Side-chain replacements in an antibody Fv directed at ribonuclease VapC

Target, ribonuclease VapC from the Terrabacteria group: MKGLLDTSVFVAREQERPLGALPEDNAVSVITVGELRLGVLMSDDPDDRARRLATVTDVEREFEVIPIDERVVREFARLVAAARRAGRRPATTDALIAATAAAHGLTIYTQNAGFRLFASIDVVIV

Starting antibody Fv: VH: DVKLVESGGGLVKLGGSLKLSCAASGFTISNYIMSWVRQTPEKRLELVAVILDSGNLTYYPDTVKGRFTISRDNAQNTLYLQMSSLKSEDTALYYCARDDGEGAYAMAYWGQGTTLTVSS VL: DVVMTQTPLSLPVSLGDQASISCRSSQSLLITYVDNSLHWYLQKPGQSPKLLIYKASNRASGVPDRFSGSGSGTDFTLKISRVEAEDLGVYFCSQNLQDPVTFGGGTKLEIK

The predicted pose of the binder on its target:
């Protein structure tokens, strides 16, 4: 089973927070890479910045980074439309990550419960 | 307008049972995470049950697991808490709550609460 | 369980004062580098709790801008820039990153 690890998994590792079991084969969204790089740029503390840079560098080297293409955009529209019809307002970055999972038949592994807004996506809270 | 109205509280003997109801209006209950939260006589807030919007997954802290059951009736738009084997520490004001709808899952809407008193 | 510790337990103020309430968690609540699973509630006398701040710093709908939240990781602060009579009550912080959801013990904002 191939997983899509979201940003919260890598933050949990940095914060030494407990994580549940992850699958052996994993990818990340380009959106997650963007969020990790944002964390580097937003850090005022040199030690935190160095730690965050090491994290994103390792992620870019160790994982398949899945881009946003036309299939992902179609899934994004579908997922957001369904959520809005249900009266919910998902975060755009979460919706793009969820759309990546939908387009590629992946299960999301995350500590971010916000992914449960997307009823047609397999989500494992770790 | 989002509205939650709890009912069914009362005085119950140790070891007894009681079912609480929460009537919801202004939204479809199955689209949201719904929770029961109690406020003890000491004014502490404690989660007692959660039912997730999809998959009908439930969660209970160890203090009530096996004794309390959260459920919902989507046709009546009503949340329930079935309580059994009641203990004196279950005495509290019980609120139902709905999440924010935006993925933080903060408890954005609360009812007025219903009181359970457990007596010996 | 994640322990949420609030200080002070009671905060007497005069109307118009600035008030500051601290919340500390036993583990980091950082989800992303900009989001934390930390929320603030106000329970006014005789009322149910109401959401004030979500994800550490975002005001809930209808909450005046004199309320602000800050902090990250394990240390969080709620500030009220000019206390009004309607702000009196008990403030609770809460985390929902790790099950079960847990609450701080509360801070009572009251007139001295």
């Amino acid at each position: 089973m191939k997983g899509l690890l979201d940003t919260s998994v890598f933050v949990a590792r940095e914060q030494e927070r407990p994580l549940g079991a992850l699958p052996e084969d994993n990818a990340v969204s380009v959106i997650t890479v963007g969020e990790l790089r944002l964390g580097v740029l937003m850090s005022d503390d040199p030690d935190d910045r160095a730690r965050r840079l090491a994290t994103v560098t390792d992620v870019e080297r160790e994982f398949e980074v899945i881009p946003i293409d036309e299939r992902v955009v179609r899934e994004f529209a579908r997922l957001v439309a369904a959520a809005r019809r249900a009266g919910r307002r998902p975060a755009t970055t979460d919706a793009l990550i969820a759309a990546t999972a939908a387009a590629h038949g992946l299960t999301i592994y995350t500590q971010n419960a916000g992914f449960r807004l997307f009823a047609s996506i397999d989500v494992v809270i770790v | 307008d989002v509205k939650l109205v709890e009912s069914g509280g009362g005085l119950v003997k140790l070891g007894g049972s009681l079912k609480l109801s929460c009537a919801a209006s202004g939204f479809t209950i199955s689209n949201y995470i719904m929770s029961w939260v109690r406020q003890t006589p000491e004014k502490r807030l404690e989660l007692v049950a959660v039912i997730l919007d999809s998959g009908n997954l439930t969660y209970y802290p160890d203090t009530v697991k096996g004794r309390f059951t959260i459920s919902r009736d989507n046709a009546q738009n009503t949340l329930y808490l079935q309580m059994s084997s009641l203990k004196s520490e279950d005495t509290a004001l019980y609120y139902c709550a709905r999440d924010d709808g935006e993925g933080a899952y903060a408890m954005a809407y609360w009812g007025q609460g219903t009181t359970l008193t457990v007596s010996s | 369980d994640v322990v949420m510790t609030q200080t002070p337990l009671s905060l007497p103020v005069s109307l118009g004062d600035q008030a500051s309430i601290s919340c500390r968690s036993s583990q980091s609540l950082l989800i992303t580098y900009v989001d934390n699973s930390l929320h603030w509630y106000l329970q006014k006398p005789g009322q149910s709790p109401k959401l004030l701040i979500y994800k550490a710093s975002n005001r809930a709908s209808g909450v005046p801008d004199r309320f602000s939240g800050s902090g990250s990781g394990t240390d969080f602060t709620l500030k009220i820039s000019r206390v009004e009579a309607e702000d009196l009550g008990v403030y609770f912080c809460s985390q929902n990153l790790q099950d079960p959801v847990t609450f701080g013990g509360g801070t009572k904002l009251e007139i001295k």

In the starting design, the heavy chain meets target residues A86 to R89 and a helix bearing A113, R116 and L117. The light chain, mostly through CDR-L1, covers a helical surface that includes target V11, E14, Q15 and L36, along with the loop residue R17. Numbering is sequential along each chain and follows no antibody scheme. All structures and binding outcomes here come from computation, not experiment.

The first design replaces Y with L at heavy-chain position 105, where the tyrosine touches target A113, R116 and L117 and hydrogen-bonds to the backbone of A113 and L117. After this replacement, predicted affinity is on a par with that of the starting design, which is retained. The leucine touches only A113, suggesting that the tyrosine's extra contacts bring little net benefit.

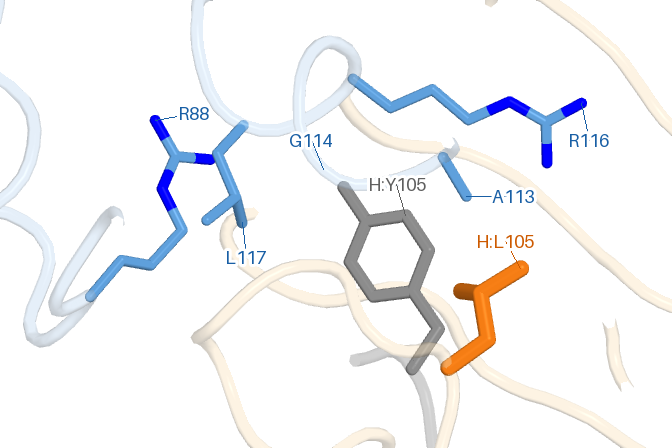
Heavy-chain Y to L at position 105, with the old side chain gray, the new one orange and target residues, including A113, R116 and L117, blue. Dashes in these pictures mark polar contacts in a single prediction; the description keeps to bonds found in a majority of the models.

The next replacement is Y to F at heavy-chain position 32, where the tyrosine lies against target R88 and hydrogen-bonds to the G87 backbone. It produces tighter predicted binding and is carried forward. The phenylalanine rests on both G87 and R88, so the ring probably serves this loop without needing a hydroxyl. Elsewhere, heavy-chain L57 reaches target R116, while heavy-chain Y105 gains target G114 and loses its R116 contact and L117 hydrogen bond.

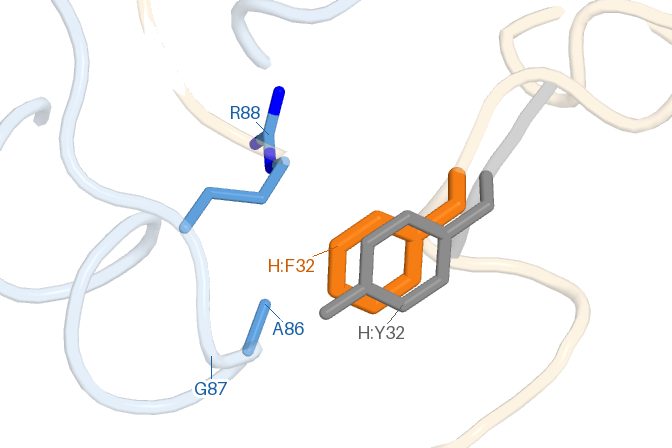
Heavy-chain Y to F at position 32, beside target A86, G87 and R88.

Heavy-chain Y to L at position 105 is now paired with light-chain L to M at position 30. The tyrosine touches target G114 and L117; the light-chain leucine touches target V11 and Q15 and bonds to R17 through its backbone. The pair is predicted to benefit binding, and both replacements are kept. The methionine has the same partners, heavy-chain L105 meets target A113 and G114, and heavy-chain D53 gains a salt bridge to target R88. Flexible methionine may fit its surface better, but it is not tested alone.

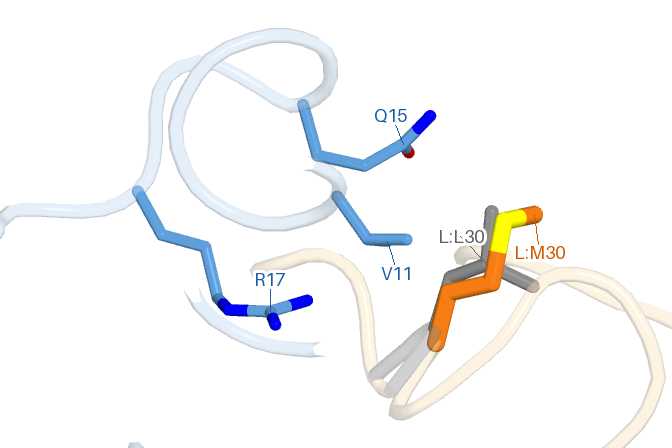
Light-chain L to M at position 30, with target V11, Q15 and R17.

Another design combines heavy-chain G to A at position 101 with light-chain L to P at position 29. The glycine shares a backbone hydrogen bond with target R89, and the leucine grazes R17. Predicted affinity falls relative to the best design so far. Both interactions persist and light-chain L97 gains target Q111, but heavy-chain L105 loses target G114 and light-chain M30 loses target Q15. Either replacement could shift its loop by restricting the backbone.

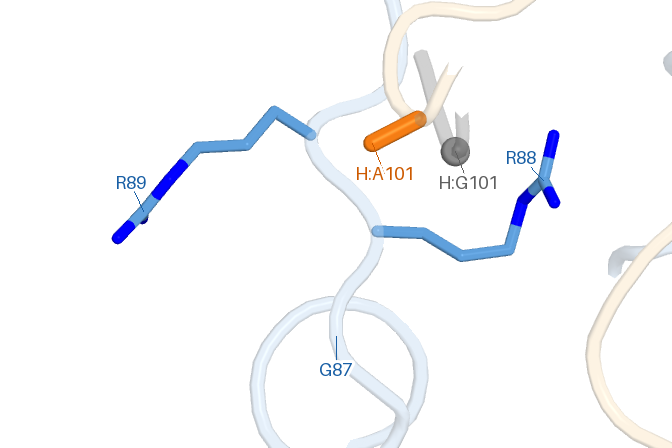
Heavy-chain G to A at position 101, near target G87, R88 and R89.

In the light chain, I to L at position 31 is tried with T to S at position 32, where the original residues touch target N112 and T7, respectively. Modelled binding is essentially unaltered, and neither is kept. The leucine adds target S8, while the smaller serine only brushes T7 and V11.

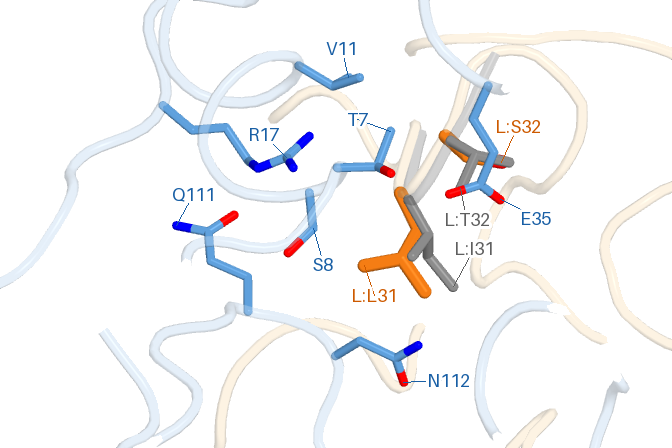
Light-chain I to L at position 31 and T to S at position 32, with target T7, S8, V11 and N112.

Light-chain I to L at position 31, next to target N112, is then made alone. It is predicted to be neutral for binding, so isoleucine stays. The leucine reaches target S8 and Q111 as well as N112. This suggests that neither these added contacts nor the methyl group of light-chain T32 matters much.

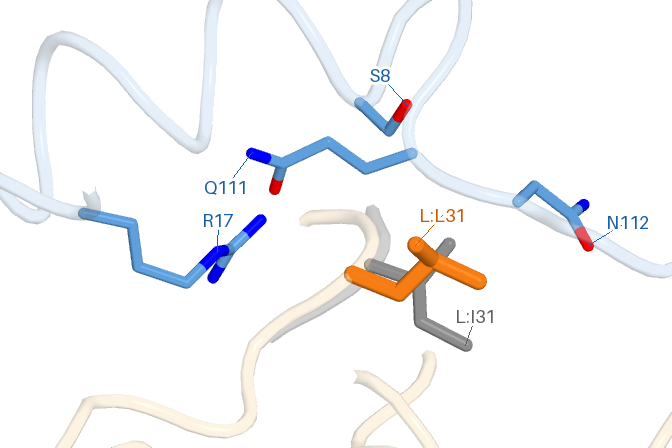
Light-chain I to L at position 31, among target S8, Q111 and N112.

At light-chain position 34, V to F enlarges a side chain that sits against target L38 and M42. The binder is expected to match the best design so far in affinity, and valine is retained. The ring adds target G39 to those contacts, so the patch appears to accept extra bulk without rewarding it.

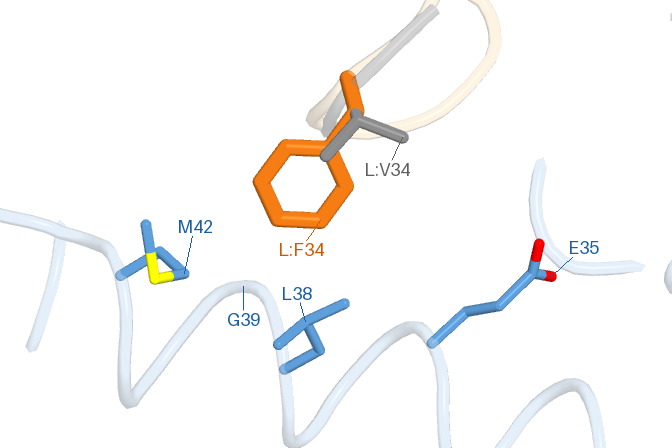
Light-chain V to F at position 34, beside target L38, G39 and M42.

Heavy-chain N to G at position 31 comes with light-chain L to S at position 97. The asparagine touches target A86 and hydrogen-bonds to its backbone, and the leucine lies against R17. Together they produce much weaker predicted binding. The glycine keeps only a backbone bond to target R88, and the serine leaves R17 and skims Q111. Light-chain S28 also loses its hydrogen bond to target Q15, and light-chain T32 its contact with target T7. Either shortened side chain could be responsible.

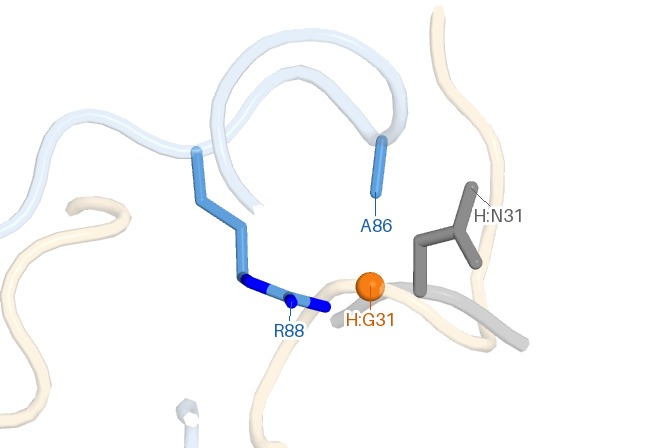
Heavy-chain N to G at position 31, with target A86 and R88.

The next design makes heavy-chain G to K at position 55 and light-chain Y to F at position 33. The glycine has no stable target contact; the tyrosine sits among target V11, E14, L36, G39 and R52 and hydrogen-bonds to E14. The pair is predicted to be beneficial and is carried forward. The phenylalanine keeps those neighbours without the hydrogen bond, the lysine finds no lasting partner, and heavy-chain D99 takes over the salt bridge to target R88 from heavy-chain D53. The partly nonpolar site may prefer a ring without a hydroxyl, though an indirect effect of the lysine remains possible.

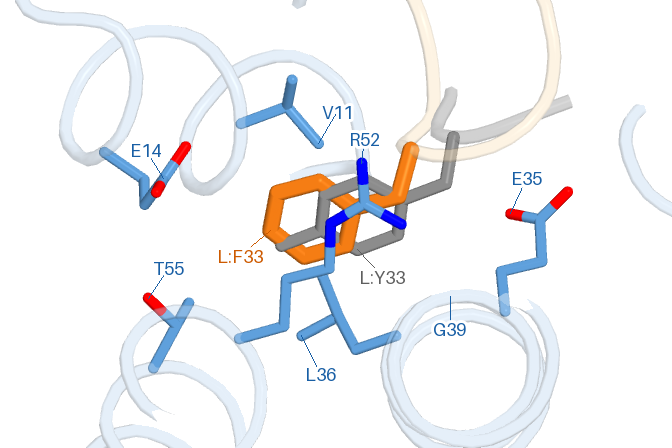
Light-chain Y to F at position 33, among target V11, E14, L36, G39 and R52.

At light-chain position 28, S to Y replaces a serine that touches and hydrogen-bonds to target Q15. The binder shows a predicted loss in affinity relative to the best design so far. The tyrosine still touches Q15 and keeps the backbone bond to R17, but the Q15 hydrogen bond disappears, probably because the hydroxyl now sits too far out.

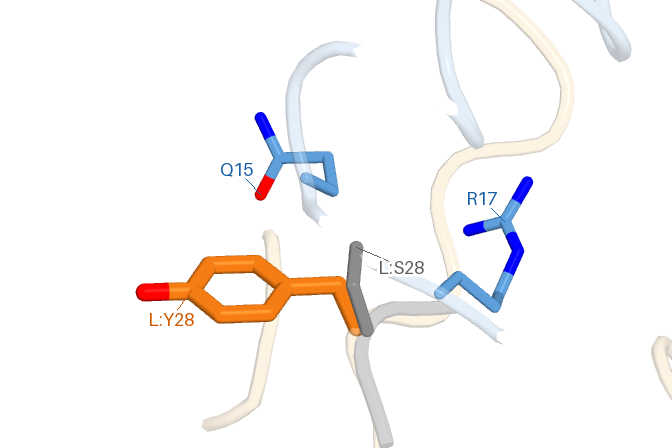
Light-chain S to Y at position 28, beside target Q15 and R17.

Light-chain L to K at position 97 changes the leucine lying against target R17. The result is far weaker modelled binding. The lysine puts a positive charge close to the arginine, making repulsion a likely cause. Contacts also rearrange in both chains, with heavy-chain I33 and L57 losing target L117 and R116, respectively.

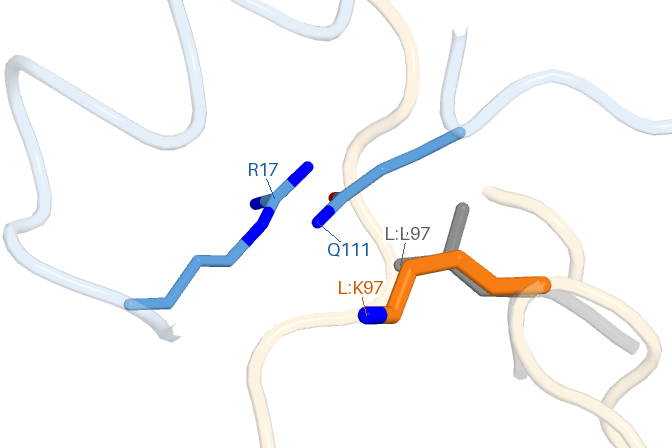
Light-chain L to K at position 97, with target R17 and Q111.

The same neighbour of target R17 is next changed by L to A at light-chain position 97. This is predicted to be detrimental to binding. The alanine leaves R17 and only grazes Q111, although light-chain Q98 gains a hydrogen bond to the backbone of target P18. As no charge is introduced, the leucine's nonpolar contact itself seems to matter.

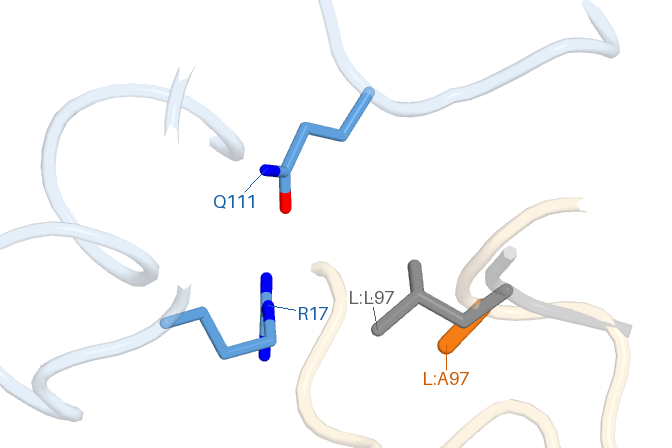
Light-chain L to A at position 97, near target R17 and Q111.

Heavy-chain D to E at position 99 is combined with light-chain L to W at position 97. The aspartate forms a salt bridge with target R88, and the leucine touches R17. After these replacements, computed affinity is below that of the best design so far. The glutamate keeps the bridge and the tryptophan spans target S8, R17, Q111 and N112, while light-chain I31 loses N112. The large ring may crowd its neighbours, or the longer acid may fit less well.

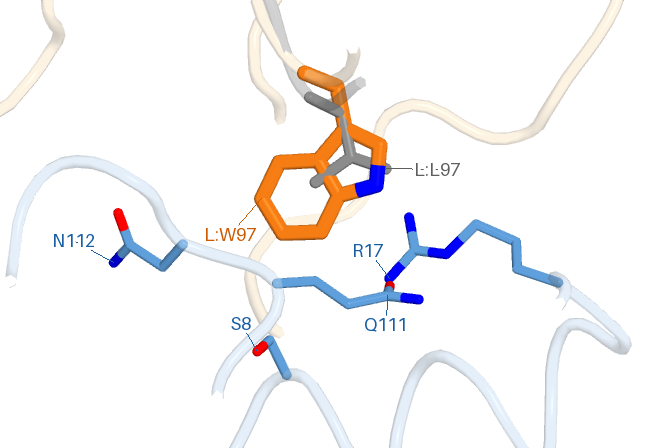
Light-chain L to W at position 97, among target S8, R17, Q111 and N112.

At heavy-chain position 99, D to F puts an aromatic ring in place of the acid paired with target R88. It produces weaker predicted binding. The phenylalanine makes no consistent target contact, and heavy-chain F32, I33 and L57 lose target R88, L117 and R116, respectively. The salt bridge may therefore also help seat the surrounding loops.

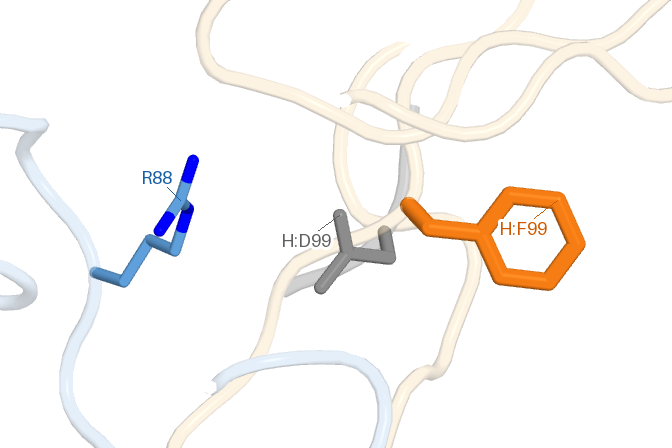
Heavy-chain D to F at position 99, with target R88.

Heavy-chain F to L at position 32 replaces the ring resting on target G87 and R88. The prediction is that this harms binding. The leucine holds only R88, heavy-chain N31 loses its hydrogen bond to target A86, and contacts shift around target R116 and L117. A flat ring probably covers this loop better than a branched side chain does.

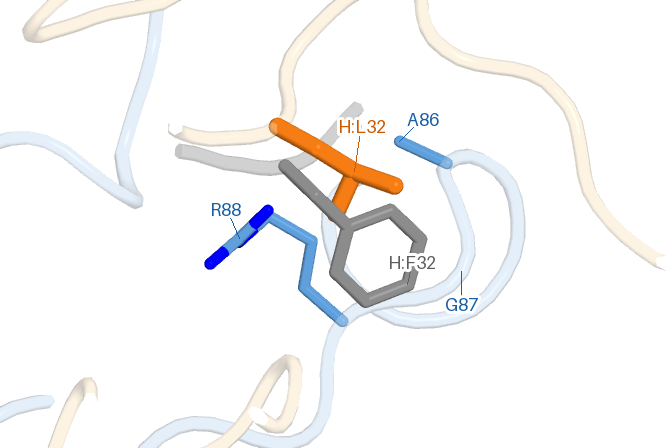
Heavy-chain F to L at position 32, beside target A86, G87 and R88.

Heavy-chain L to Y at position 105 and light-chain F to Y at position 33 together restore two starting residues. The leucine touches target A113 and G114, and the phenylalanine V11, E14, L36, G39 and R52. The binder is expected to lose affinity relative to the best design so far. Hydrogen bonds return to target E14 and the backbone of A113 and L117, but heavy-chain L57 loses target R116 and light-chain V34 loses target L38. Those bonds may not repay the cost of stripping water from the polar groups, though the two replacements cannot be separated.

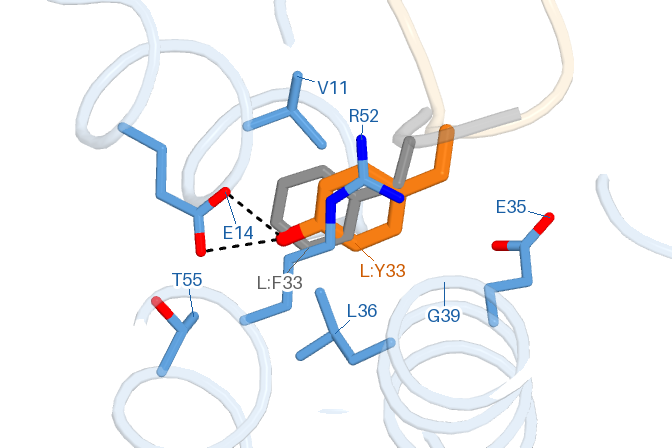
Light-chain F to Y at position 33, among target V11, E14, L36, G39 and R52.

The best design overall carries heavy-chain Y to F at position 32, G to K at position 55 and Y to L at position 105, with light-chain L to M at position 30 and Y to F at position 33. It is predicted to bind far better than the starting design, and its interface is modelled with confidence.

Its sequence is: VH: DVKLVESGGGLVKLGGSLKLSCAASGFTISNFIMSWVRQTPEKRLELVAVILDSKNLTYYPDTVKGRFTISRDNAQNTLYLQMSSLKSEDTALYYCARDDGEGALAMAYWGQGTTLTVSS VL: DVVMTQTPLSLPVSLGDQASISCRSSQSLMITFVDNSLHWYLQKPGQSPKLLIYKASNRASGVPDRFSGSGSGTDFTLKISRVEAEDLGVYFCSQNLQDPVTFGGGTKLEIK

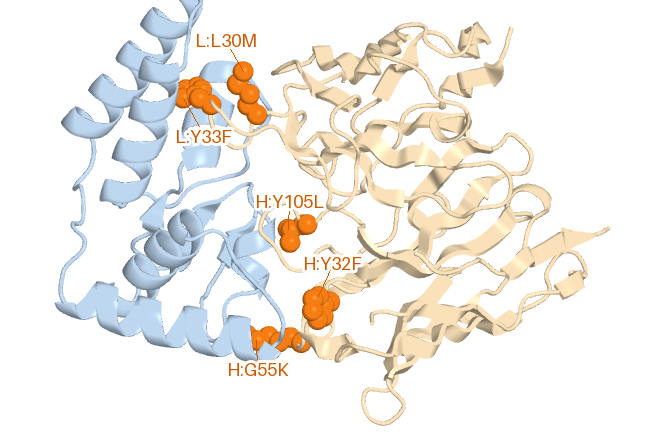
The whole final complex, with the target pale blue, the binder pale orange and side chains that differ from the start as orange spheres.

Against the target loop from A86 to R89, the predictions favor phenylalanine at heavy-chain position 32 and an acid at heavy-chain position 99 to pair with R88. Heavy-chain N31 and G101 add hydrogen bonds there, although each is varied only within a pair. Around target Q15 and R17, the predictions favor a small hydrogen-bonding side chain at light-chain position 28 and a medium-sized nonpolar one at light-chain position 97. On the target helices they lean toward nonpolar residues, namely light-chain M30 and F33 and heavy-chain L105, with the gains seen only in combined replacements. Light-chain positions 31, 32 and 34 tolerate the changes tried.

The predictions argue against a positive charge beside target R17, a shortened side chain at light-chain position 97, a bulky ring at light-chain position 28, and removal of the acid or the ring at target R88. Added contacts or hydrogen bonds alone do not ensure tighter predicted binding.